The target is a lipoyl-binding domain-containing protein from Candidatus Acetothermia bacterium; the sequence used may be one domain of it. Domains of this family typically carry a lipoyl group on a lysine.

Target sequence: MLRGPAPPWCVVPDRPCPGAVPFSERGGPVEWEEKEGQVNIVVPDLGEVGEVKLVRWLRAAGEKIEAGEAVAEVEADKVVFVIESPSPGTLGRVLVAEGQTTRPGEPIACLRVG

The starting design is a 70-residue minibinder built from four helices. Its position on the target is unsettled: no pose is predicted with confidence, so no contact can be assigned to any of its residues. Structures and outcomes alike are computed here, not measured, and experiments could show something different.

Starting design: SGSDKKLYLITLGLAYNVFRRAGMSQSEAAKKAKEKLKGMSRSEMKDYIKKYADKYLTDSMKKQAYKILD

Folding the sequences together gives this model.
């Protein structure tokens, strides 16, 4: 029971990252299985930067997210880029903390689809 | 200089979004965005931003794009 119309959001630490629980029922397309699939949110690799710094998370673990919704800001060469969610879902484990650097193409968070 | 790199990166991200919205995969959109910007002058990149930013950038990126047009 939570006070008000919106609950306070907390991380559910006993739930695995989306990539840790693969879909195994039929061996179908793992990347696109929304009900069983979990999606990694990544910094797109446009080939023009080698490292990016995660500046700010705009959403917290446990929040519901729409496709195309801004979830994080990263910085490369003093330009801030907004990372959008690739699909609707619930933000799971954050893999890169604010202030840390990462590389394009690497996951920065997990998203539970469905 | 640093201003030129910012213009290039913003324009590249914008073109990427345009191609993603057209249904291209991430890899194809990145390839097409790089090809699209090949040889663009500073003026051409600014014109591209003026034409497409409102529809294809998030509010945060639009602010950066409009600031660099000044």

The first substitution is L9H, in helix 1 of the binder. The predicted outcome of L9H is a loss of binding to the target, so the starting design remains the working design. Neither Leu9 nor His9 has a dependable pose, so contacts cannot explain the loss. Histidine is more polar than leucine, which may suit this position less well.

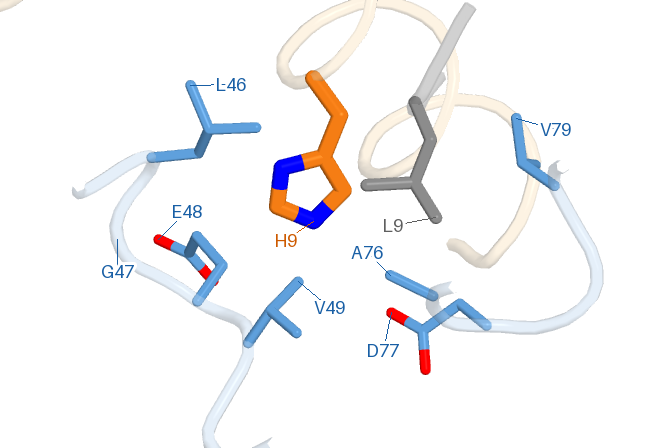
Close-up of L9H, with the old side chain in gray, the new one in orange and target residues including Leu46, Val49 and Val79 in blue. In every panel, a dashed line is a polar contact in that particular model; the text counts only contacts that most of the models share.

The next design carries L12F, also in helix 1. In the L12F variant, recognition of the target is predicted to be about equal to that of the working design, which is kept. The pose is again uncertain on both sides of the change. Leucine and phenylalanine are both hydrophobic, which may be why the exchange costs little.

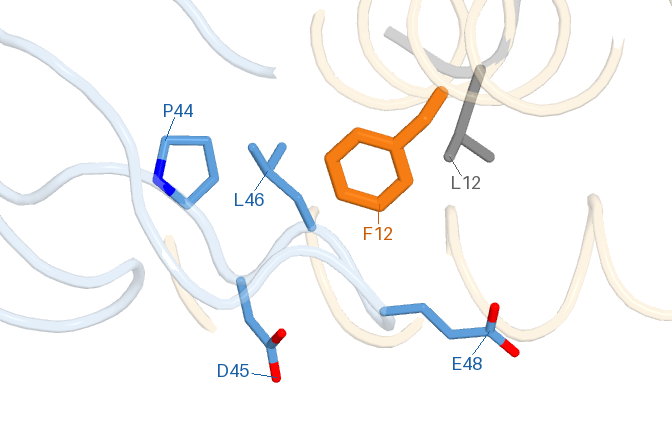
Close-up of L12F, with target residues Pro44, Asp45, Leu46 and Glu48.

I49V/K55E/T58S changes two residues of helix 3 and one in a loop. Applied to this binder, it is predicted to yield a binder of the target about equivalent to the working design, and it is not carried forward. I49V trims a hydrophobic side chain, K55E reverses a charge and T58S removes a methyl group. With no reliable pose, nothing shows whether any of the three residues meets the target.

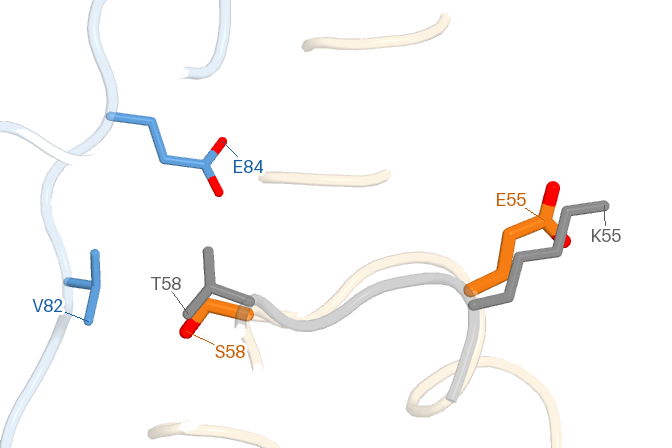
Close-up of T58S and K55E, with target residues Val82 and Glu84.

L9M/Q26S/Q64F spans helices 1, 2 and 4. The predicted outcome of L9M/Q26S/Q64F is no real change in binding to the target, and the working design stands. Methionine keeps residue 9 hydrophobic, serine shortens residue 26, and phenylalanine replaces a polar side chain at residue 64. The pose remains unresolved, so small effects that cancel cannot be told from no effects at all.

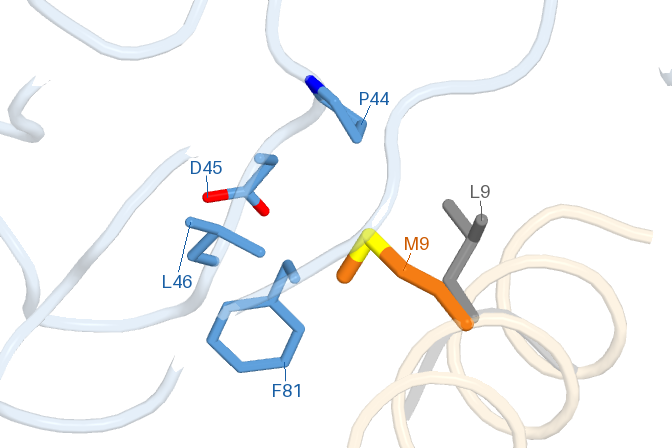
Close-up of L9M, with the old binder laid onto the new pose and target residues Pro44, Asp45, Leu46 and Phe81.

L9V/Q26H/K34E combines one substitution in helix 1 with two in helix 2. In the L9V/Q26H/K34E variant, recognition of the target is predicted to be poorer than in the working design, which is retained. K34E is the most drastic change chemically, since it swaps a positive charge for a negative one. No contacts are available to confirm that it is responsible, and the three changes are not separated.

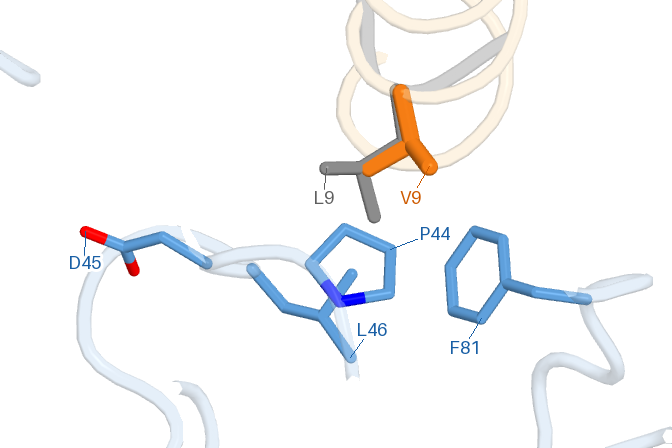
Close-up of L9V, with the old binder laid onto the new pose and target residues Pro44, Asp45, Leu46 and Phe81.

S60K places a lysine in helix 4. S60K, applied to this binder, is predicted to yield a tighter binder of the target, and it becomes the working design. Ser60 has no assignable contact, whereas Lys60 rests against the target's Glu73 and forms a salt bridge with it. The pairing of opposite charges probably contributes to the gain.

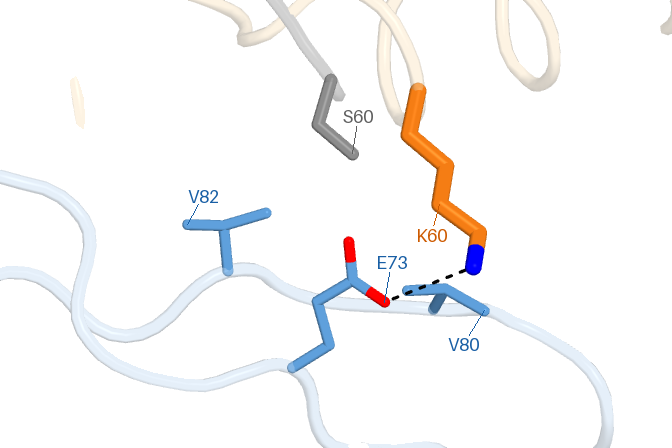
Close-up of S60K, with target residues Glu73, Val80 and Val82.

L12Y/Q26M/A30L changes one residue in helix 1 and two in helix 2. The predicted outcome of L12Y/Q26M/A30L is a large loss of binding to the target, and the working design is unchanged. There, the binder's Leu12 lies against target Leu46 and Glu48, Gln26 only grazes Val42 and Pro86, and Ala30 comes just within reach of Asp45 and Leu46. In the variant no trustworthy pose survives. Bulkier or more polar side chains may disturb the fit, but the three changes cannot be ranked.

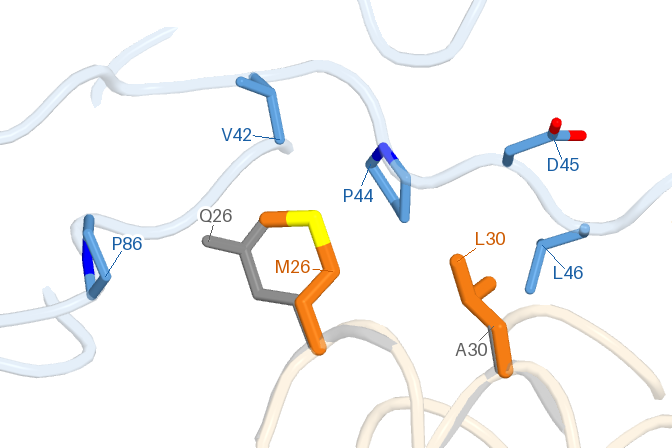
Close-up of Q26M and A30L, with the variant laid onto the earlier design's pose and target residues Val42, Pro44, Asp45, Leu46 and Pro86.

G13L/A30I/K34R again combines helix 1 with helix 2. In the G13L/A30I/K34R variant, recognition of the target is predicted to be improved over the working design, and all three substitutions are carried forward. Gly13 has only marginal contact with target Phe81; Leu13 packs against Leu46 and Phe81. Ile30 now sits firmly on Pro44 and Asp45. Lys34 lies on Leu46, while Arg34 forms a salt bridge with Asp45 and its side chain hydrogen-bonds to that residue's backbone. Elsewhere Leu9 gains Leu46, and the Gln26 side chain gains hydrogen bonds to the backbone of Asn40 and Val42. Tyr8 and Leu12 lose Glu48, and Tyr16 loses Leu46. Added hydrophobic surface and the new charge pair plausibly act together.

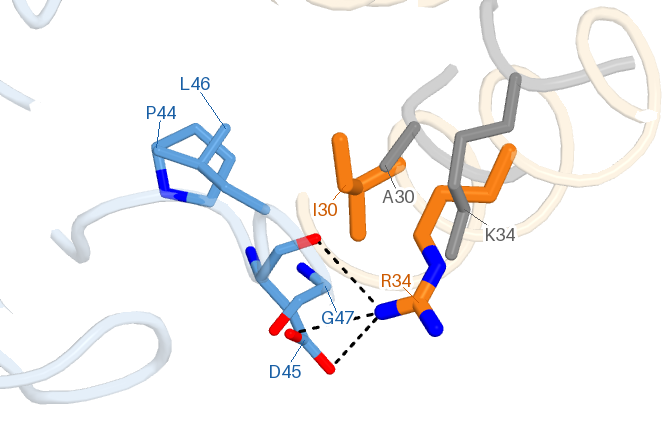
Close-up of K34R and A30I, with target residues Pro44, Asp45, Leu46 and Gly47.

R20H lies in helix 1. R20H, applied to this binder, is predicted to yield a looser binder of the target, and it is set aside. Arg20 and His20 both pack against target Pro86, and the one recorded difference is that the binder's Leu9 no longer touches Val49. The contacts therefore explain little, though histidine is shorter than arginine and less reliably charged.

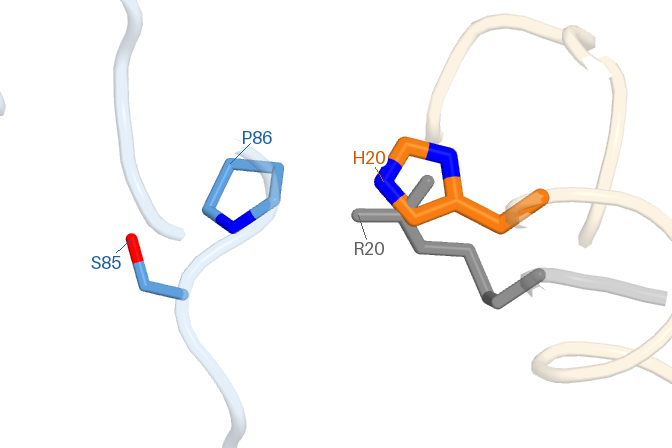
Close-up of R20H, with target residues Ser85 and Pro86.

K6L/Q26M/K60Y touches helices 1, 2 and 4. The predicted outcome of K6L/Q26M/K60Y is a large loss of binding to the target, so the working design holds. In it, Lys6 packs on target Val79, Gln26 lies on Val42 and Pro86 with side-chain hydrogen bonds to the backbone of Asn40 and Val42, and Lys60 is paired with Glu73. The variant has no reliable pose. Tyrosine cannot replace the charge of Lys60, which may matter, but the shares of the three changes stay unknown.

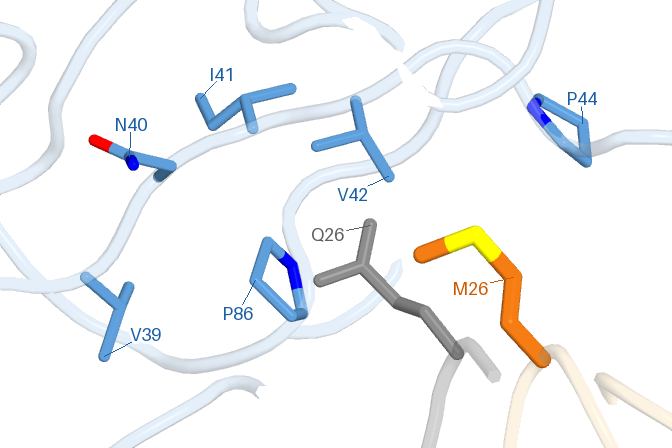
Close-up of Q26M, with target residues including Asn40, Val42, Pro44 and Pro86.

L12M/Y16F/R34Q places two substitutions in helix 1 and one in helix 2. In the L12M/Y16F/R34Q variant, recognition of the target is predicted to be poorer than in the working design, which is kept. Met12 holds on to target Leu46 as Leu12 does, and Phe16 keeps Pro44 and adds Leu46. Gln34, by contrast, is only near Asp45, without the salt bridge or hydrogen bond of Arg34. Gln26 also gives up its hydrogen bonds to Asn40 and Val42 and moves onto Pro44, while Met61 gains Val79. Loss of the charge at residue 34 is a likely contributor, though not an isolated one.

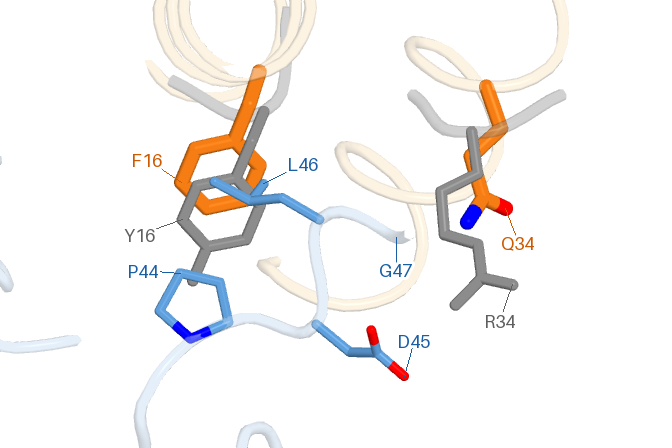
Close-up of Y16F and R34Q, with target residues Pro44, Asp45, Leu46 and Gly47.

S27Y puts an aromatic residue in helix 2. S27Y, applied to this binder, is predicted to yield a tighter binder of the target, and it becomes the working design. Neither Ser27 nor Tyr27 holds a lasting contact here, but the whole pose shifts. The binder's Tyr8 side chain now hydrogen-bonds to the backbone of target Leu46, Leu12 reaches Phe81 and Leu13 reaches Val79. In exchange, Lys6 leaves Val79, and Leu9 and Leu13 leave Leu46. The benefit seems to come through this rearrangement, but the contacts do not show how tyrosine causes it.

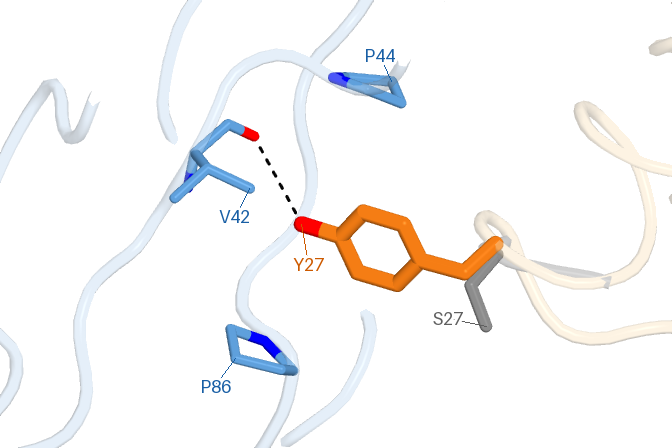
Close-up of S27Y, with the old binder laid onto the new pose and target residues Val42, Pro44 and Pro86.

Q26M/R34K/M61Q pairs two helix 2 substitutions with one in helix 4. The predicted outcome of Q26M/R34K/M61Q is a large loss of binding to the target, and the working design is retained. Since the pose shift, Gln26 packs on target Glu84, and its side chain hydrogen-bonds to the backbone of Val82 and Glu84; Met26 loses those bonds and packs on Trp9 and Glu84. Lys34 keeps the salt bridge and hydrogen bond to Asp45 but not the packing of Arg34 on Asp45, Leu46 and Gly47. Gln61 is merely close to Val80 where Met61 packs on Val79, and Lys5 loses Asp77. Lost polar and packing contacts fit the result, without singling out a cause.

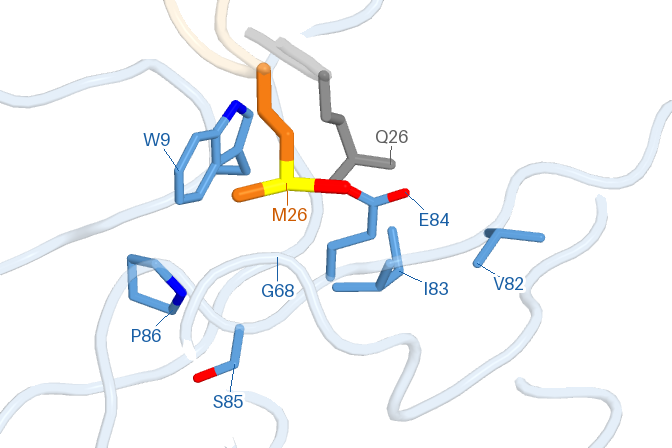
Close-up of Q26M, with target residues including Trp9, Val82, Ile83 and Glu84.

Y16K/Q26M/M61Q shares two of those substitutions but leaves Arg34 in place and changes Tyr16 in helix 1. In the Y16K/Q26M/M61Q variant, recognition of the target is predicted to be greatly improved over the working design, and all three changes are carried forward. Tyr16 is only loosely near target Val82 and Glu84, and Lys16 has no lasting contact. Met26 gives up the hydrogen bonds of Gln26 but packs on Pro44, Ile83 and Glu84, while Gln61 again just approaches Val80. Hydrophobic packing by Met26 may help. The contrast with the previous design suggests that keeping Arg34, adding Lys16, or both, matters.

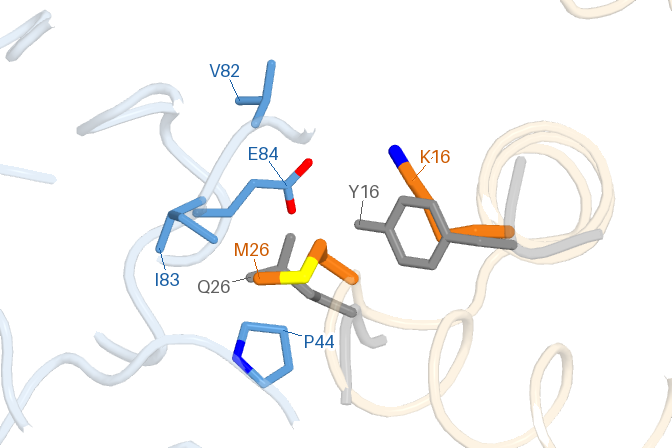
Close-up of Q26M and Y16K, with target residues Pro44, Val82, Ile83 and Glu84.

L9A shortens a side chain in helix 1. L9A, applied to this binder, is predicted to yield a binder of the target about equivalent to the working design, which stays. Leu9 packs on target Val49, Ala76, Val79 and Phe81; Ala9 keeps only Val79. Tyr8, however, gains contact with Gly47 and Glu48 and a side-chain hydrogen bond to the Glu48 backbone, which may offset the loss.

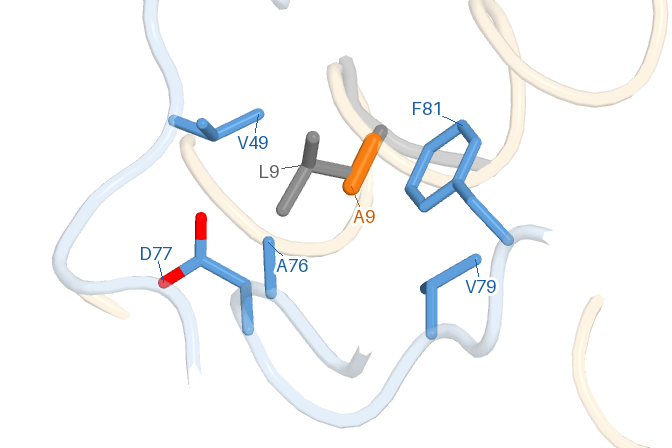
Close-up of L9A, with target residues including Val49, Ala76, Val79 and Phe81.

I10V/L12I/R20F lies entirely in helix 1. The predicted outcome of I10V/L12I/R20F is a large loss of binding to the target, and the working design remains. Residue 10 is marginally near target Val79 before and after. Ile12 keeps Phe81 but loses Leu46, and Phe20 packs on Glu84 without the salt bridge that Arg20 makes. Arg34 also loses its hydrogen bond to the Asp45 backbone, though it gains Gly47, and Tyr8 gains Glu48. An uncharged ring is a poor substitute for arginine beside a glutamate, which may account for part of the loss.

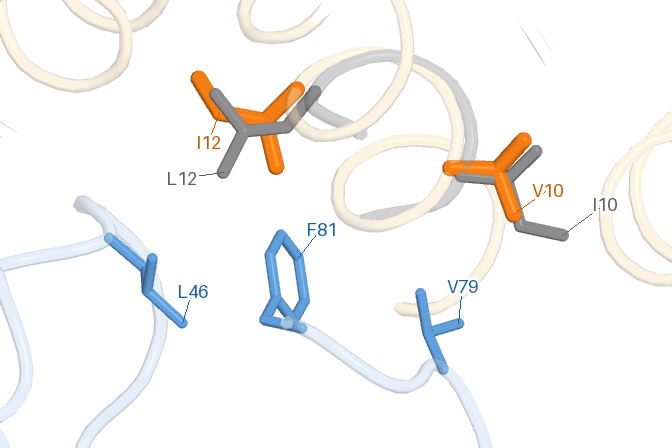
Close-up of L12I and I10V, with target residues Leu46, Val79 and Phe81.

M26A/Y27S/R34K alters three residues of helix 2. In the M26A/Y27S/R34K variant, recognition of the target is predicted to be far poorer than in the working design, which is kept. Ala26 retains only target Glu84 of the three residues Met26 covers. Tyr27 by now packs on Val42, Pro44 and Pro86 and hydrogen-bonds through its side chain to the Val42 backbone; Ser27 has no lasting contact. Lys34 keeps its polar links to Asp45 but loses Leu46, as does Ile30. The smaller side chains bury less surface, a probable reason for the drop, with the individual shares unresolved.

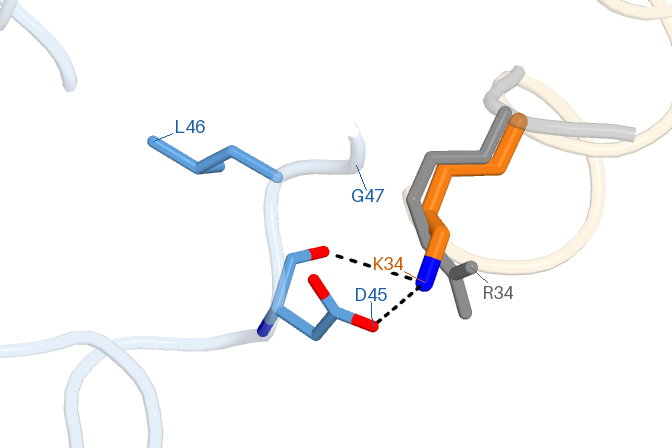
Close-up of R34K, with target residues Asp45, Leu46 and Gly47.

Y8H is a single substitution in helix 1. Y8H, applied to this binder, is predicted to yield a much looser binder of the target, and it is rejected. Tyr8 packs on target Leu46 and hydrogen-bonds through its side chain to that residue's backbone. With His8 no confident pose remains. Histidine is smaller and more polar than tyrosine, and probably replaces it poorly against leucine.

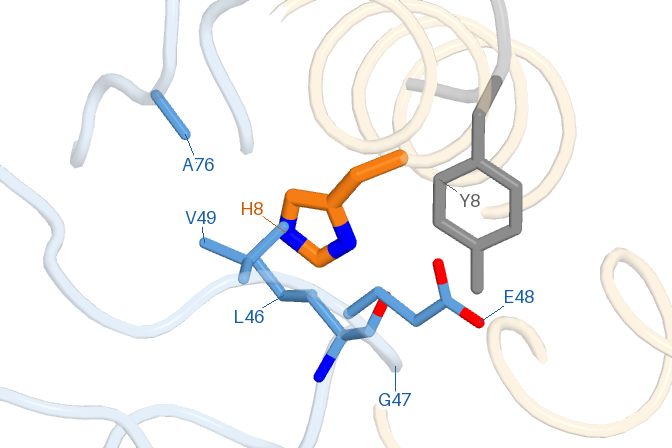
Close-up of Y8H, with the variant laid onto the earlier design's pose and target residues including Leu46, Gly47, Glu48 and Val49.

The best design overall is therefore the one carrying G13L/Y16K/Q26M/S27Y/A30I/K34R/S60K/M61Q. It is predicted to bind far better than the starting design, and its pose is now confident.

Final design: SGSDKKLYLITLLLAKNVFRRAGMSMYEAIKKAREKLKGMSRSEMKDYIKKYADKYLTDKQKKQAYKILD

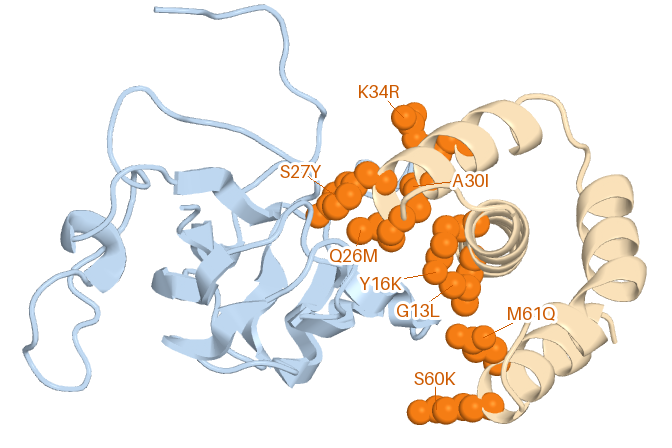
The whole final complex, with the target in pale blue, the binder in pale orange and the side chains that differ from the start as orange spheres.

The predictions favor a binder that lays helices 1 and 2 across the target's Pro44 to Val49 loop and the strand residues around Val79 to Glu84. In helix 1, residue 8 needs a tyrosine for Leu46; histidine alone is enough to lose the pose. Leu9, Leu12 and Leu13 supply a hydrophobic face for Leu46, Val79 and Phe81. Residue 9 tolerates alanine in the final setting, whereas histidine does worse in the starting one. At residue 12, phenylalanine is neutral at the start, and tyrosine, methionine and isoleucine appear only in losing combinations. Arginine is favored at residue 20, near Glu84: histidine alone is worse, and phenylalanine falls within a losing group.

In helix 2, tyrosine at residue 27 is supported by a gain on its own and ends up against Val42, Pro44 and Pro86. Arginine at residue 34 answers Asp45 and also packs on Leu46; glutamate, glutamine and lysine all appear in poorer designs, though never alone. Isoleucine at residue 30 suits Pro44 and Leu46, but it arrives with other changes. Methionine at residue 26 depends on context, since it features in three losing combinations and one strongly winning one. Lysine at residue 60 helps when introduced, yet its link to Glu73 is not among the final contacts, so its lasting role is unclear. At the edge of the interface, Lys5 meets Asp77 and the Gln64 side chain hydrogen-bonds to the Lys78 backbone.

What the predictions advise against is replacing Tyr8 with histidine, removing the positive charge near Asp45 or Glu84, and shrinking several helix 2 contact residues at once.